# Side-chain edits to an antibody Fv against a DUF2171 protein

The starting design was a 226-residue antibody Fv that could not be placed with confidence on its target, a DUF2171 domain-containing protein from Hyphomicrobiales. All structures and binding outcomes here were computed predictions, and none was measured.

Target, possibly one domain of the protein: MASASQIREHMDVISSDKKTVGKVDHMEGTDKIKLTKQSSPDGQHHHFIPMSWVDHVDQHVHLNKSGADVTLHWQHGRQ

Starting design: VH: QVQLVQSGAEVKKPGASVKVSCKAFGYTFTEYAIHWVRQAPGQGLEWVGWIYAGIGDTNYAQKFQGRVTMTRDTSISTAYMELSRLRSDDTAVYYCARNRLPKFDFDIWGQGTMVTVSS VL: DIQMTQSPSSVSASVGDRVTIACRASESTSFFVNWYQQRPGKAPQLLIYADTVLQSGVPSRFSGSGSGTDFTLTINSLQPEDFATYYCQQIRRLPWTFGGGTKLEIK

This is the structural model for those sequences.
């Protein structure tokens, strides 16, 4: 089981269909992964994904969600 | 109904400036970004930049840096694009479009504003 | 910048035909490709987002496919209202760039 302590800055985040969807900026508490601004199409606002989407962690964060599901449902940071 | 309504056509001389408005109806203006896209006659679409209506932050395509300014007035749900030091190759239809989040597509477009730059 | 190379630039087809339009990105843009239809004298309209997802109200004869750098818009059984110009767009990162367009003309 993956834990928040395994998630580190700059790790690639990989969808279940093996596509890179972004890079980790840091953990927001223990339950959300904050992605870098550069991972967002607008380049200026962070997106957030829940720890419940993490399948396992090695050099990368591997999700149990397809890339389409991630980019359609991730939380957009407005500030 | 959700729509964006733009100001009318403009005719300008080289060296002048133009300011195009884009008024939003039927949705919470401050929750979305407005993008500006232009289309020269008979040509394709070119992204100019965006403004996030809520906090007013902007990002401009490099070729327009220093010549474009995007602003908004949240009290009247209106975005503006001002392009300065106009030249003949700025002749285009200028569209505003709502950036739907988190999907990052342009689901609502204004009708377009023709800007003609001629000597 | 990510370049979007769209082909063909124009195509002639008849009502009832099947048409495919290709778009190639200069680097991977999976999940970040949209498709728009522009009728003469009108603003573009969203057809497809996230490579493959049909926008609400778009007829099912339209479909998007592809991943990585290669993306396709397919129109099955063309209708008179489908004769327009089609654009792909990447939104992987700024500046958001469009393909050069494909003009679909009646034969």
């Amino acid at each position: 089981m993956a834990s928040a302590s395994q998630i580190r800055e700059h790790m690639d985040v990989i969808s279940s269909d093996k596509k890179t969807v972004g890079k980790v900026d840091h953990m927001e508490g223990t339950d959300k992964i904050k992605l870098t601004k550069q991972s967002s199409p607008d380049g200026q606002h962070h997106h957030f994904i829940p720890m419940s989407w993490v399948d396992h962690v090695d050099q990368h964060v591997h999700l149990n969600k397809s890339g389409a599901d991630v980019t359609l449902h991730w939380q957009h940071g407005r500030q | 109904q959700v729509q964006l309504v733009q100001s009318g056509a403009e005719v300008k001389k080289p060296g002048a400036s133009v300011k195009v408005s884009c008024k939003a109806f039927g949705y919470t203006f401050t929750e979305y970004a407005i993008h500006w896209v232009r289309q020269a006659p008979g040509q394709g679409l070119e992204w100019v930049g965006w403004i996030y209506a809520g906090i007013g932050d902007t990002n401009y395509a490099q070729k327009f840096q220093g010549r474009v300014t995007m602003t908004r007035d949240t009290s009247i749900s209106t975005a503006y694009m001002e392009l300065s030091r106009l030249r003949s190759d700025d002749t285009a239809v200028y569209y505003c479009a709502r950036n739907r989040l988190p999907k990052f597509d342009f689901d609502i477009w204004g009708q377009g504003t023709m800007v003609t730059v001629s000597s | 910048d990510i370049q979007m190379t769209q082909s063909p630039s124009s195509v002639s087809a008849s009502v009832g035909d099947r048409v495919t339009i290709a778009c190639r990105a200069s680097e991977s843009t999976s999940f970040f490709v949209n498709w728009y239809q522009q009728r003469p004298g009108k603003a573009p309209q969203l057809l497809i987002y996230a490579d493959t997802v049909l926008q609400s109200g778009v007829p099912s004869r339209f479909s998007g496919s592809g991943s990585g750098t290669d993306f396709t818009l397919t129109i099955n059984s063309l209708q008179p209202e489908d004769f327009a110009t089609y654009y792909c767009q990447q939104i992987r990162r700024l500046p958001w760039t469009f393909g050069g367009g494909t003009k679909l003309e009646i034969k």

Binder residues are marked VH or VL and numbered sequentially along each chain, and unmarked residues belong to the target. Each step was made on the best design so far, called the parent, and compared with it.

## Step 1: VH lysine 103 to threonine

In this model, VH lysine 103 to threonine appeared to leave the binder better at binding the target. A credible pose emerged, with this CDR-H3 residue just brushing Thr71 and Leu72 on a target helix. A short, uncharged side chain may have suited that surface better than a long, charged one. The edit was kept.

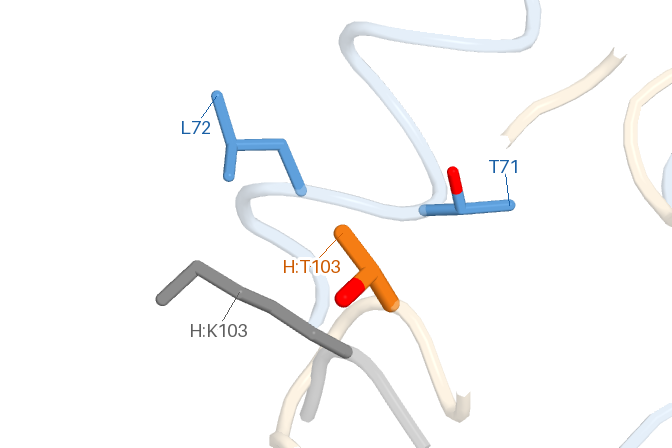
VH lysine 103 to threonine, with the old side chain gray, the new one orange, and target Thr71 and Leu72 blue. Only one of the repeated predictions is pictured each time, with dashes for its possible hydrogen bonds; some don't hold up in repeat predictions, and the text doesn't count them.

## Step 2: VH proline 102 to tyrosine

Scoring VH proline 102 to tyrosine suggested much poorer binding. The proline, in CDR-H3, had rested against target Trp74, whereas the variant had no reliable placement. Proline restricts the backbone and may have held the loop in a shape that fitted the target. The parent was retained.

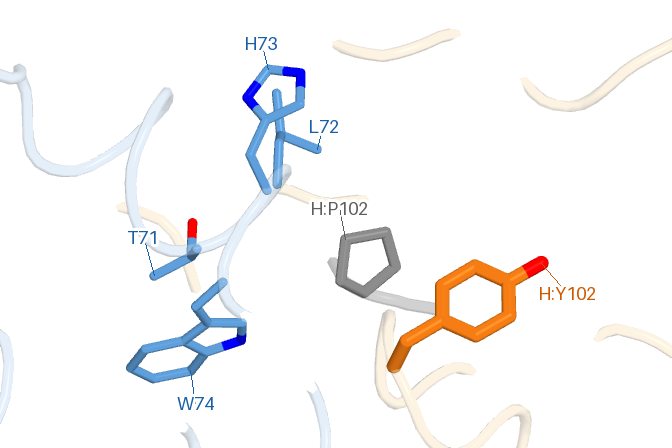
VH proline 102 to tyrosine, with target Thr71, Leu72, His73 and Trp74.

## Step 3: VL phenylalanine 31 to valine

With VL phenylalanine 31 to valine, the binder's predicted hold tightened greatly. In CDR-L1, the phenylalanine had lain against target Asp17, Lys19, Val21 and Gly67, while valine only grazed Lys19.

The pose shifted, taking VL Phe32 off Pro41. In exchange, VH Tyr52 met Arg78, VH Asp57 formed a salt bridge to that arginine, and VH Leu101 reached His45. Removing the bulky ring probably let the Fv settle where VH could contribute more. This variant became the parent.

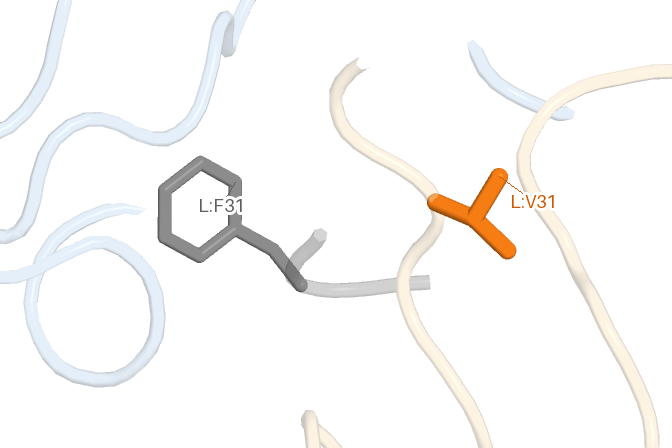
VL phenylalanine 31 to valine, with the old binder laid onto the new pose and no target residue near enough to draw.

## Step 4: VH leucine 101 to serine

Computed binding with VH leucine 101 to serine worsened sharply. This CDR-H3 leucine had touched target His45 and His76, but serine reached only His76. VH Tyr52 and VH Asp57 also let go of Arg78, and VH Phe104 left His45. A small polar group apparently could not replace leucine's nonpolar bulk. The edit was dropped.

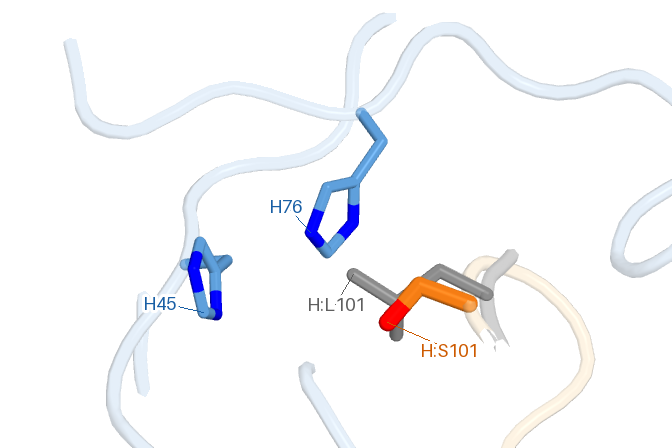
VH leucine 101 to serine, with target His45 and His76.

## Step 5: VH glutamate 31 to arginine and VH phenylalanine 104 to histidine

The bottom line on VH glutamate 31 to arginine with VH phenylalanine 104 to histidine was improved predicted binding. VH position 31, in CDR-H1, made no lasting target contact in either form. In CDR-H3, histidine kept phenylalanine's contacts with Pro41, Asp42 and His47, lost His45, and added a hydrogen bond to His47, which a phenyl ring cannot make.

Elsewhere, VH Trp50 settled against Asp42 and hydrogen-bonded to its backbone, and VH Ile55 met Arg78. The VH Asp57 salt bridge disappeared, VH Leu101 left His45, and VL Ser30 left Thr20. The polar ring offered a plausible explanation, but neither edit was tested alone, so neither could be credited. Both were carried forward.

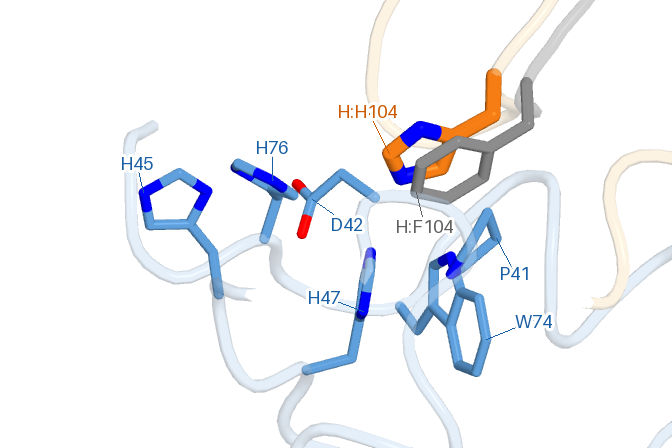
VH phenylalanine 104 to histidine, with target residues including Pro41, Asp42, His45 and His47.

## Step 6: VL leucine 94 to glutamate

Bearing VL leucine 94 to glutamate, the binder was predicted to bind less strongly. This CDR-L3 position still lay against target Asp42, so the edit put like charges together. Their repulsion may explain the loss of hydrogen bonds from VH Trp50 to the Asp42 backbone, VH Asp57 to His45, and VH Asn59 to Gln44. Leucine stayed.

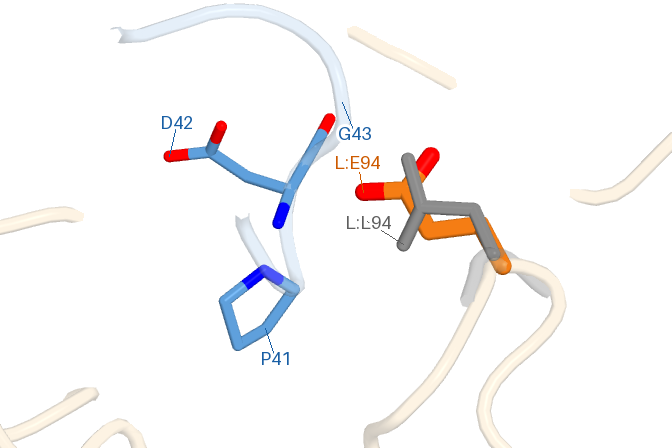
VL leucine 94 to glutamate, with target Pro41, Asp42 and Gly43.

## Step 7: VL arginine 92 to lysine

In this model, VL arginine 92 to lysine left the binder far worse at binding. The CDR-L3 arginine had only skimmed target Val21, Gln38, Ser40 and Pro41, and lysine skimmed just Ser40 and Pro41. VH Leu101 also lost Gln79. With the charge preserved, these modest changes did not explain so large a drop. The edit was discarded.

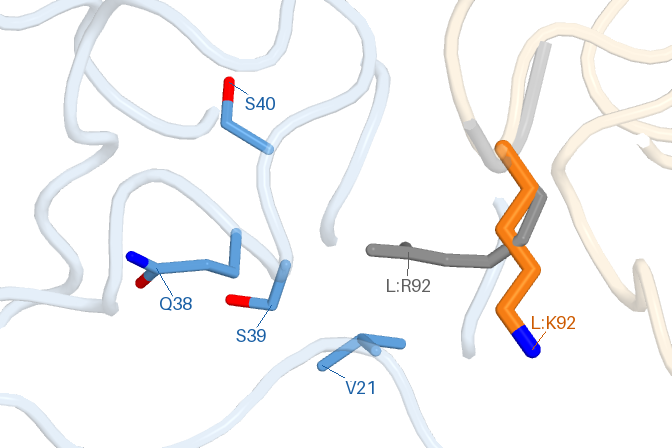
VL arginine 92 to lysine, with target Val21, Gln38, Ser39 and Ser40.

## Step 8: VH proline 102 to serine

Scoring VH proline 102 to serine suggested far poorer binding. In the parent, proline sat against target His73 and Trp74, and its backbone hydrogen-bonded to Trp74. With serine, the pose became uncertain. A small residue had now fared badly as well as a large one, which pointed to a need for proline's particular shape. Proline stayed.

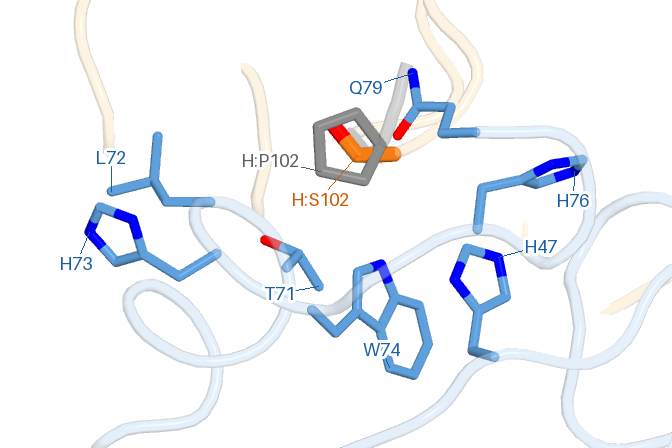
VH proline 102 to serine, with target residues including His73, Trp74 and His76.

## Step 9: VH threonine 103 to proline

With VH threonine 103 to proline, the modelled hold loosened greatly. Contact with target Leu72 survived, and VH Pro102 now touched it too. However, VH Pro102 lost its backbone hydrogen bond to Trp74, VH Trp50 lost its bond to Asp42, and VH Leu101 left Gln79. Consecutive prolines probably bent CDR-H3 out of its favored shape. The parent was unchanged.

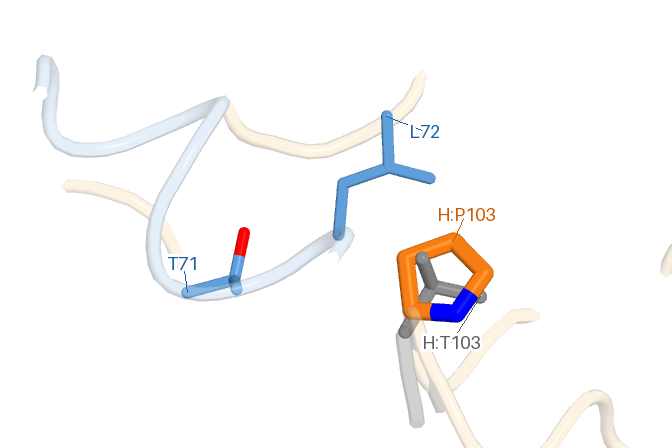
VH threonine 103 to proline, with target Thr71 and Leu72.

## Step 10: VH tyrosine 52 to histidine

Predicted binding with VH tyrosine 52 to histidine worsened severely. This CDR-H2 tyrosine had hydrogen-bonded to target Asp42 and His76 while nestling among those residues, His45 and Arg78. Histidine kept only a faint contact with His45, presumably being too short to span the site. The VH Trp50 bond to Asp42 and the VH Leu101 contact with Gln79 went too. Tyrosine was retained.

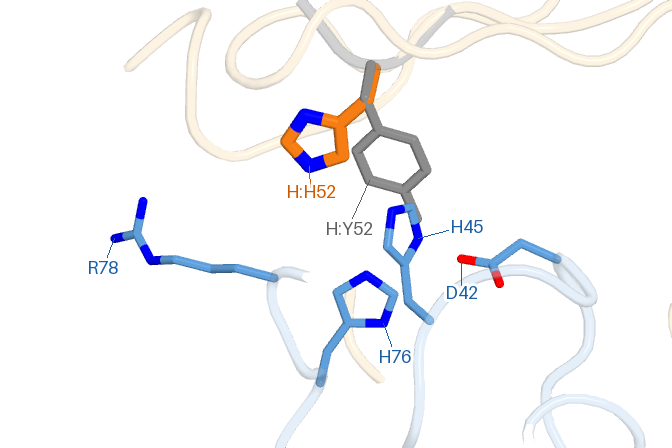
VH tyrosine 52 to histidine, with target Asp42, His45, His76 and Arg78.

## Step 11: VL tyrosine 49 to leucine

The computed verdict on VL tyrosine 49 to leucine was improved binding. This framework position touched target Leu72 before and after. VL Val53 now joined it there, and VL Ser67 reached Lys19, although VL Asp51 lost its salt bridge to that lysine. The smaller, aliphatic side chain may have allowed a snugger hydrophobic fit around Leu72. The edit entered the parent.

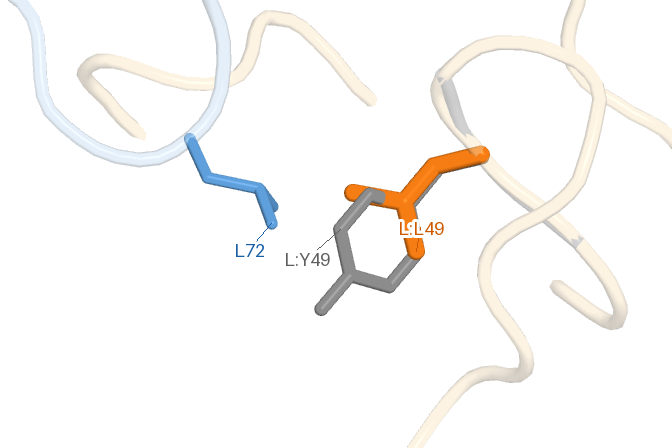
VL tyrosine 49 to leucine, with target Leu72.

## Step 12: VL arginine 93 to methionine

Bearing VL arginine 93 to methionine, the binder was expected to bind about as strongly as before. The CDR-L3 arginine had only brushed target Pro41, and methionine made no consistent contact. VL Ser67 also slipped off Lys19. This peripheral charge seemed to matter little, and the parent stood.

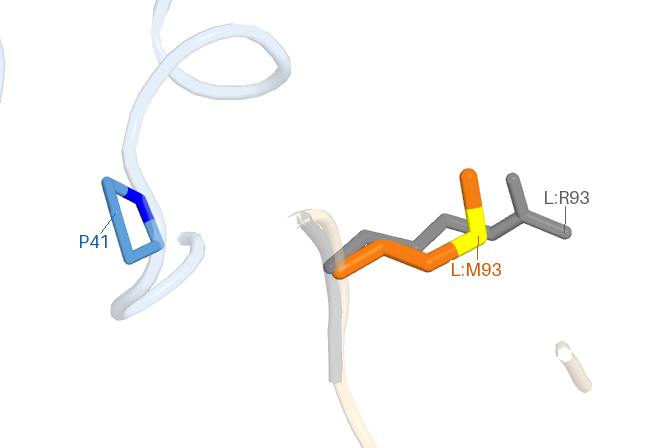
VL arginine 93 to methionine, with target Pro41.

## Step 13: VH isoleucine 55 to aspartate

In this model, VH isoleucine 55 to aspartate appeared to leave binding no better or worse. In CDR-H2, isoleucine's packing against target Arg78 gave way to a salt bridge. VH Asp57 also paired with Arg78, but gave up its hydrogen bonds to Gln44 and His45. The gains and losses seemingly cancelled, and the edit was not kept.

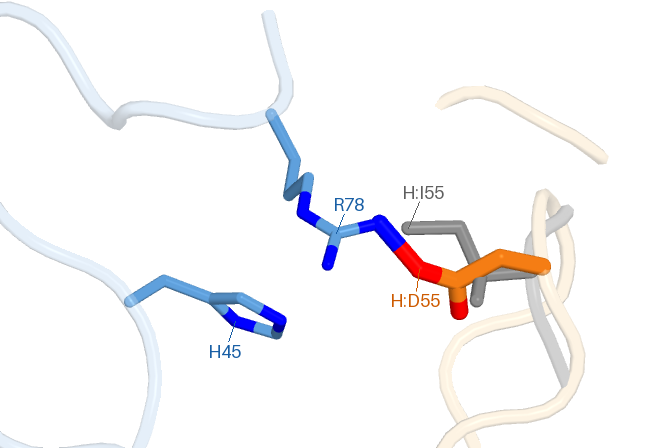
VH isoleucine 55 to aspartate, with target His45 and Arg78.

## Step 14: VH proline 102 to leucine

Scoring VH proline 102 to leucine suggested much weaker binding. Proline's fit against target His73 and Trp74 gave way to a complex that could not be placed reliably. Hydrophobic character was evidently not enough, strengthening the inference that the ring's backbone constraint mattered. The parent was retained.

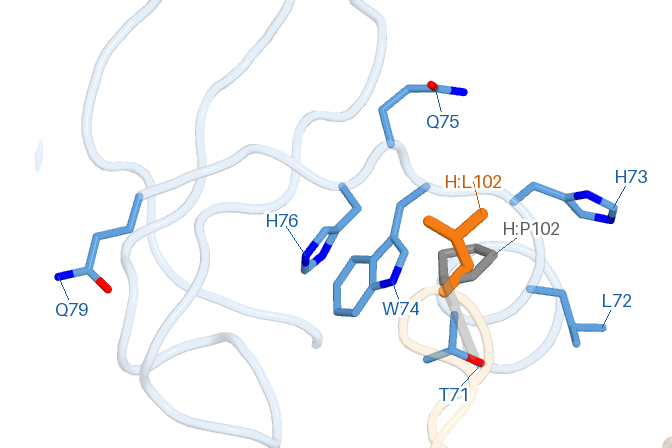
VH proline 102 to leucine, with target residues including Leu72, His73 and Trp74.

## Step 15: VH histidine 104 to tyrosine

With VH histidine 104 to tyrosine, the predicted hold loosened. Tyrosine preserved the contacts with target Pro41, Asp42 and His47, including the His47 hydrogen bond, and added bonds to Ser40 and His76. Lys19 also gained a salt bridge from VL Asp51 and a backbone hydrogen bond from VL Gly66.

Against that, VH Trp50 lost both its packing and its bond at Asp42, and VH Asp57 lost its bond to His45. The longer ring may have made its own contacts at the expense of CDR-H2. Histidine stayed.

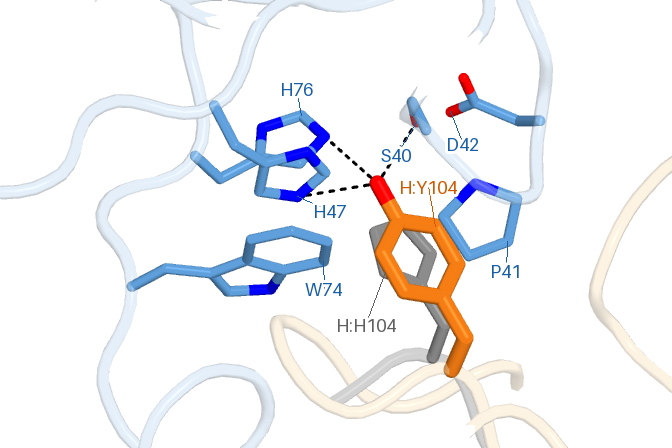
VH histidine 104 to tyrosine, with target residues including Ser40, Asp42, His47 and His76.

## Step 16: VH leucine 101 to histidine

Modelled binding with VH leucine 101 to histidine worsened greatly. Leucine had spanned target His76 and Gln79, while histidine kept only His76. VH Trp50 again came away from Asp42, and VH Asp57 lost its His45 bond. A salt bridge from VL Asp51 to Lys19 and a hydrogen bond from VL Arg92 to the Gln38 backbone did not compensate. As with serine, a polar replacement seemed ill suited here, and it was dropped.

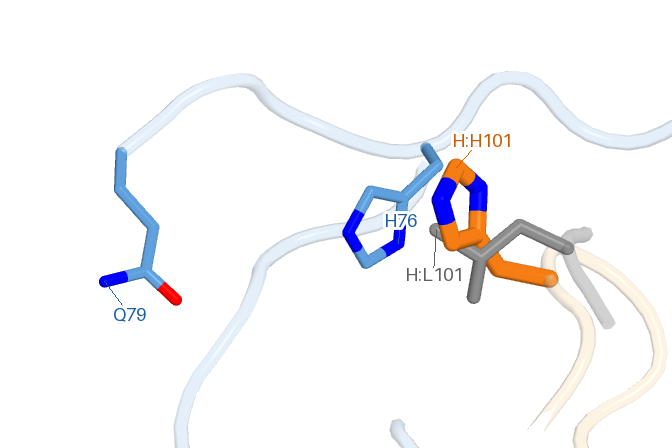
VH leucine 101 to histidine, with target His76 and Gln79.

## Step 17: VH proline 102 to tyrosine and VL alanine 50 to phenylalanine

The bottom line on VH proline 102 to tyrosine with VL alanine 50 to phenylalanine was far poorer predicted binding. VH position 102 left target His73 and Trp74, moving its packing and backbone hydrogen bond to His76. VL position 50, in CDR-L2, exchanged Ala68 for Thr71 and Leu72.

VL Ser30 gained a bond to the Thr20 backbone, but VH Trp50 lost Asp42 and VH Tyr52 lost His45. Step 2 made the proline's removal a likely contributor, while the phenylalanine's own effect remained unknown. Neither edit was kept.

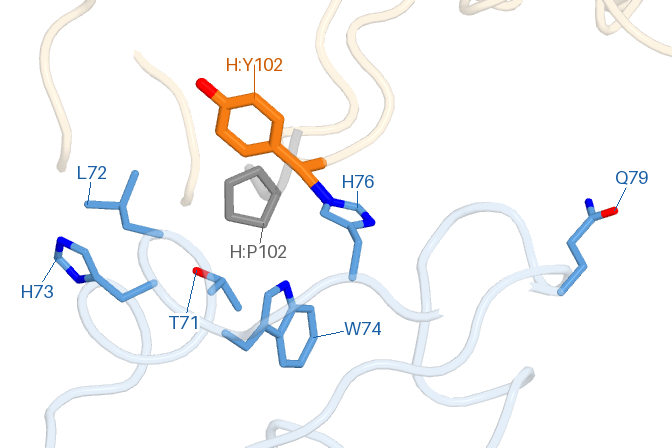
VH proline 102 to tyrosine, with target residues including His73, Trp74 and His76.

## Step 18: VH isoleucine 55 to leucine and VL serine 30 to threonine

Bearing VH isoleucine 55 to leucine and VL serine 30 to threonine, the binder was computed to bind less strongly. The CDR-H2 residue still touched target Arg78, and the CDR-L1 residue still touched Lys19. Yet the hydrogen bonds from VH Trp50 to Asp42 and VH Asp57 to Gln44 vanished, and VL Ser67 left Lys19. Altered branching may have nudged these groups, though the edits' effects could not be separated. Both were dropped.

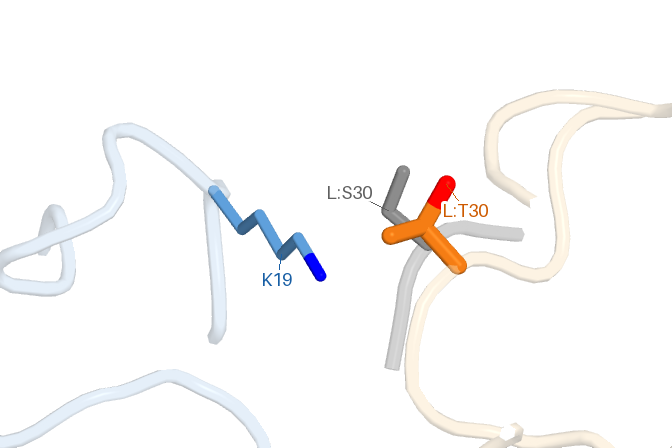
VL serine 30 to threonine, with target Lys19.

## The resulting design

The best design overall came from step 11. It carried VH Arg31, VH Thr103, VH His104, VL Val31 and VL Leu49. It was predicted to bind far better than the start, through a confidently modelled interface.

Final design: VH: QVQLVQSGAEVKKPGASVKVSCKAFGYTFTRYAIHWVRQAPGQGLEWVGWIYAGIGDTNYAQKFQGRVTMTRDTSISTAYMELSRLRSDDTAVYYCARNRLPTHDFDIWGQGTMVTVSS VL: DIQMTQSPSSVSASVGDRVTIACRASESTSVFVNWYQQRPGKAPQLLILADTVLQSGVPSRFSGSGSGTDFTLTINSLQPEDFATYYCQQIRRLPWTFGGGTKLEIK

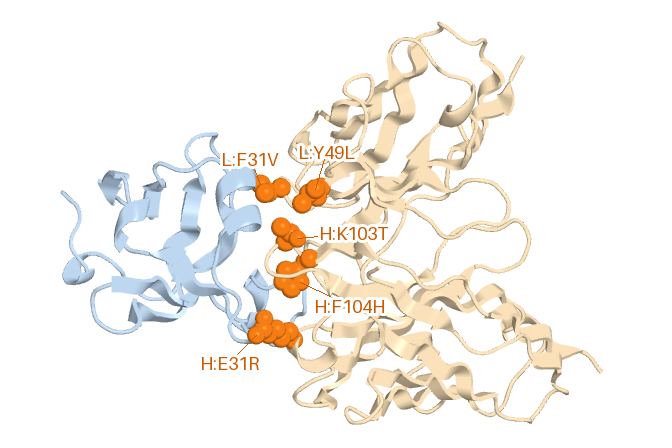
The whole final complex, with the target pale blue, the binder pale orange, and side chains that differ from the start as orange spheres.

## What this target wanted from a binder

The predictions favored a precisely shaped CDR-H3. That meant nonpolar leucine at VH 101 against target His76 and Gln79, proline at VH 102 against His73 and Trp74, and short, neutral threonine at VH 103 beside Leu72. At VH 104, a compact histidine bonded to His47 fared better than tyrosine.

In CDR-H2, they favored the full reach of VH Tyr52 between Asp42 and His76, supported by VH Trp50, VH Asp57 and VH Asn59 along the target loop from Asp42 to His45. Many poorer variants lost the VH Trp50 hydrogen bond to the Asp42 backbone. In VL, they favored moderately sized aliphatic residues: valine at 31 near Lys19, Gly67 and Thr71, leucine at 49 against Leu72, and leucine at 94 beside Asp42. VL Phe32, VL Ile91 and VL Trp96 gathered around Pro41, but were never varied.

The predictions argued against replacing VH Pro102, adding a proline after it, making VH 101 polar, shortening VH Tyr52, or placing a bulky ring at VL 31 or an acid at VL 94. They also strongly preferred arginine to lysine at VL 92, for unclear reasons. Aspartate at VH 55 and methionine at VL 93 were tolerated. New salt bridges and hydrogen bonds did not guarantee better predicted binding, especially when they displaced the CDR-H2 hydrogen bonds to the target loop.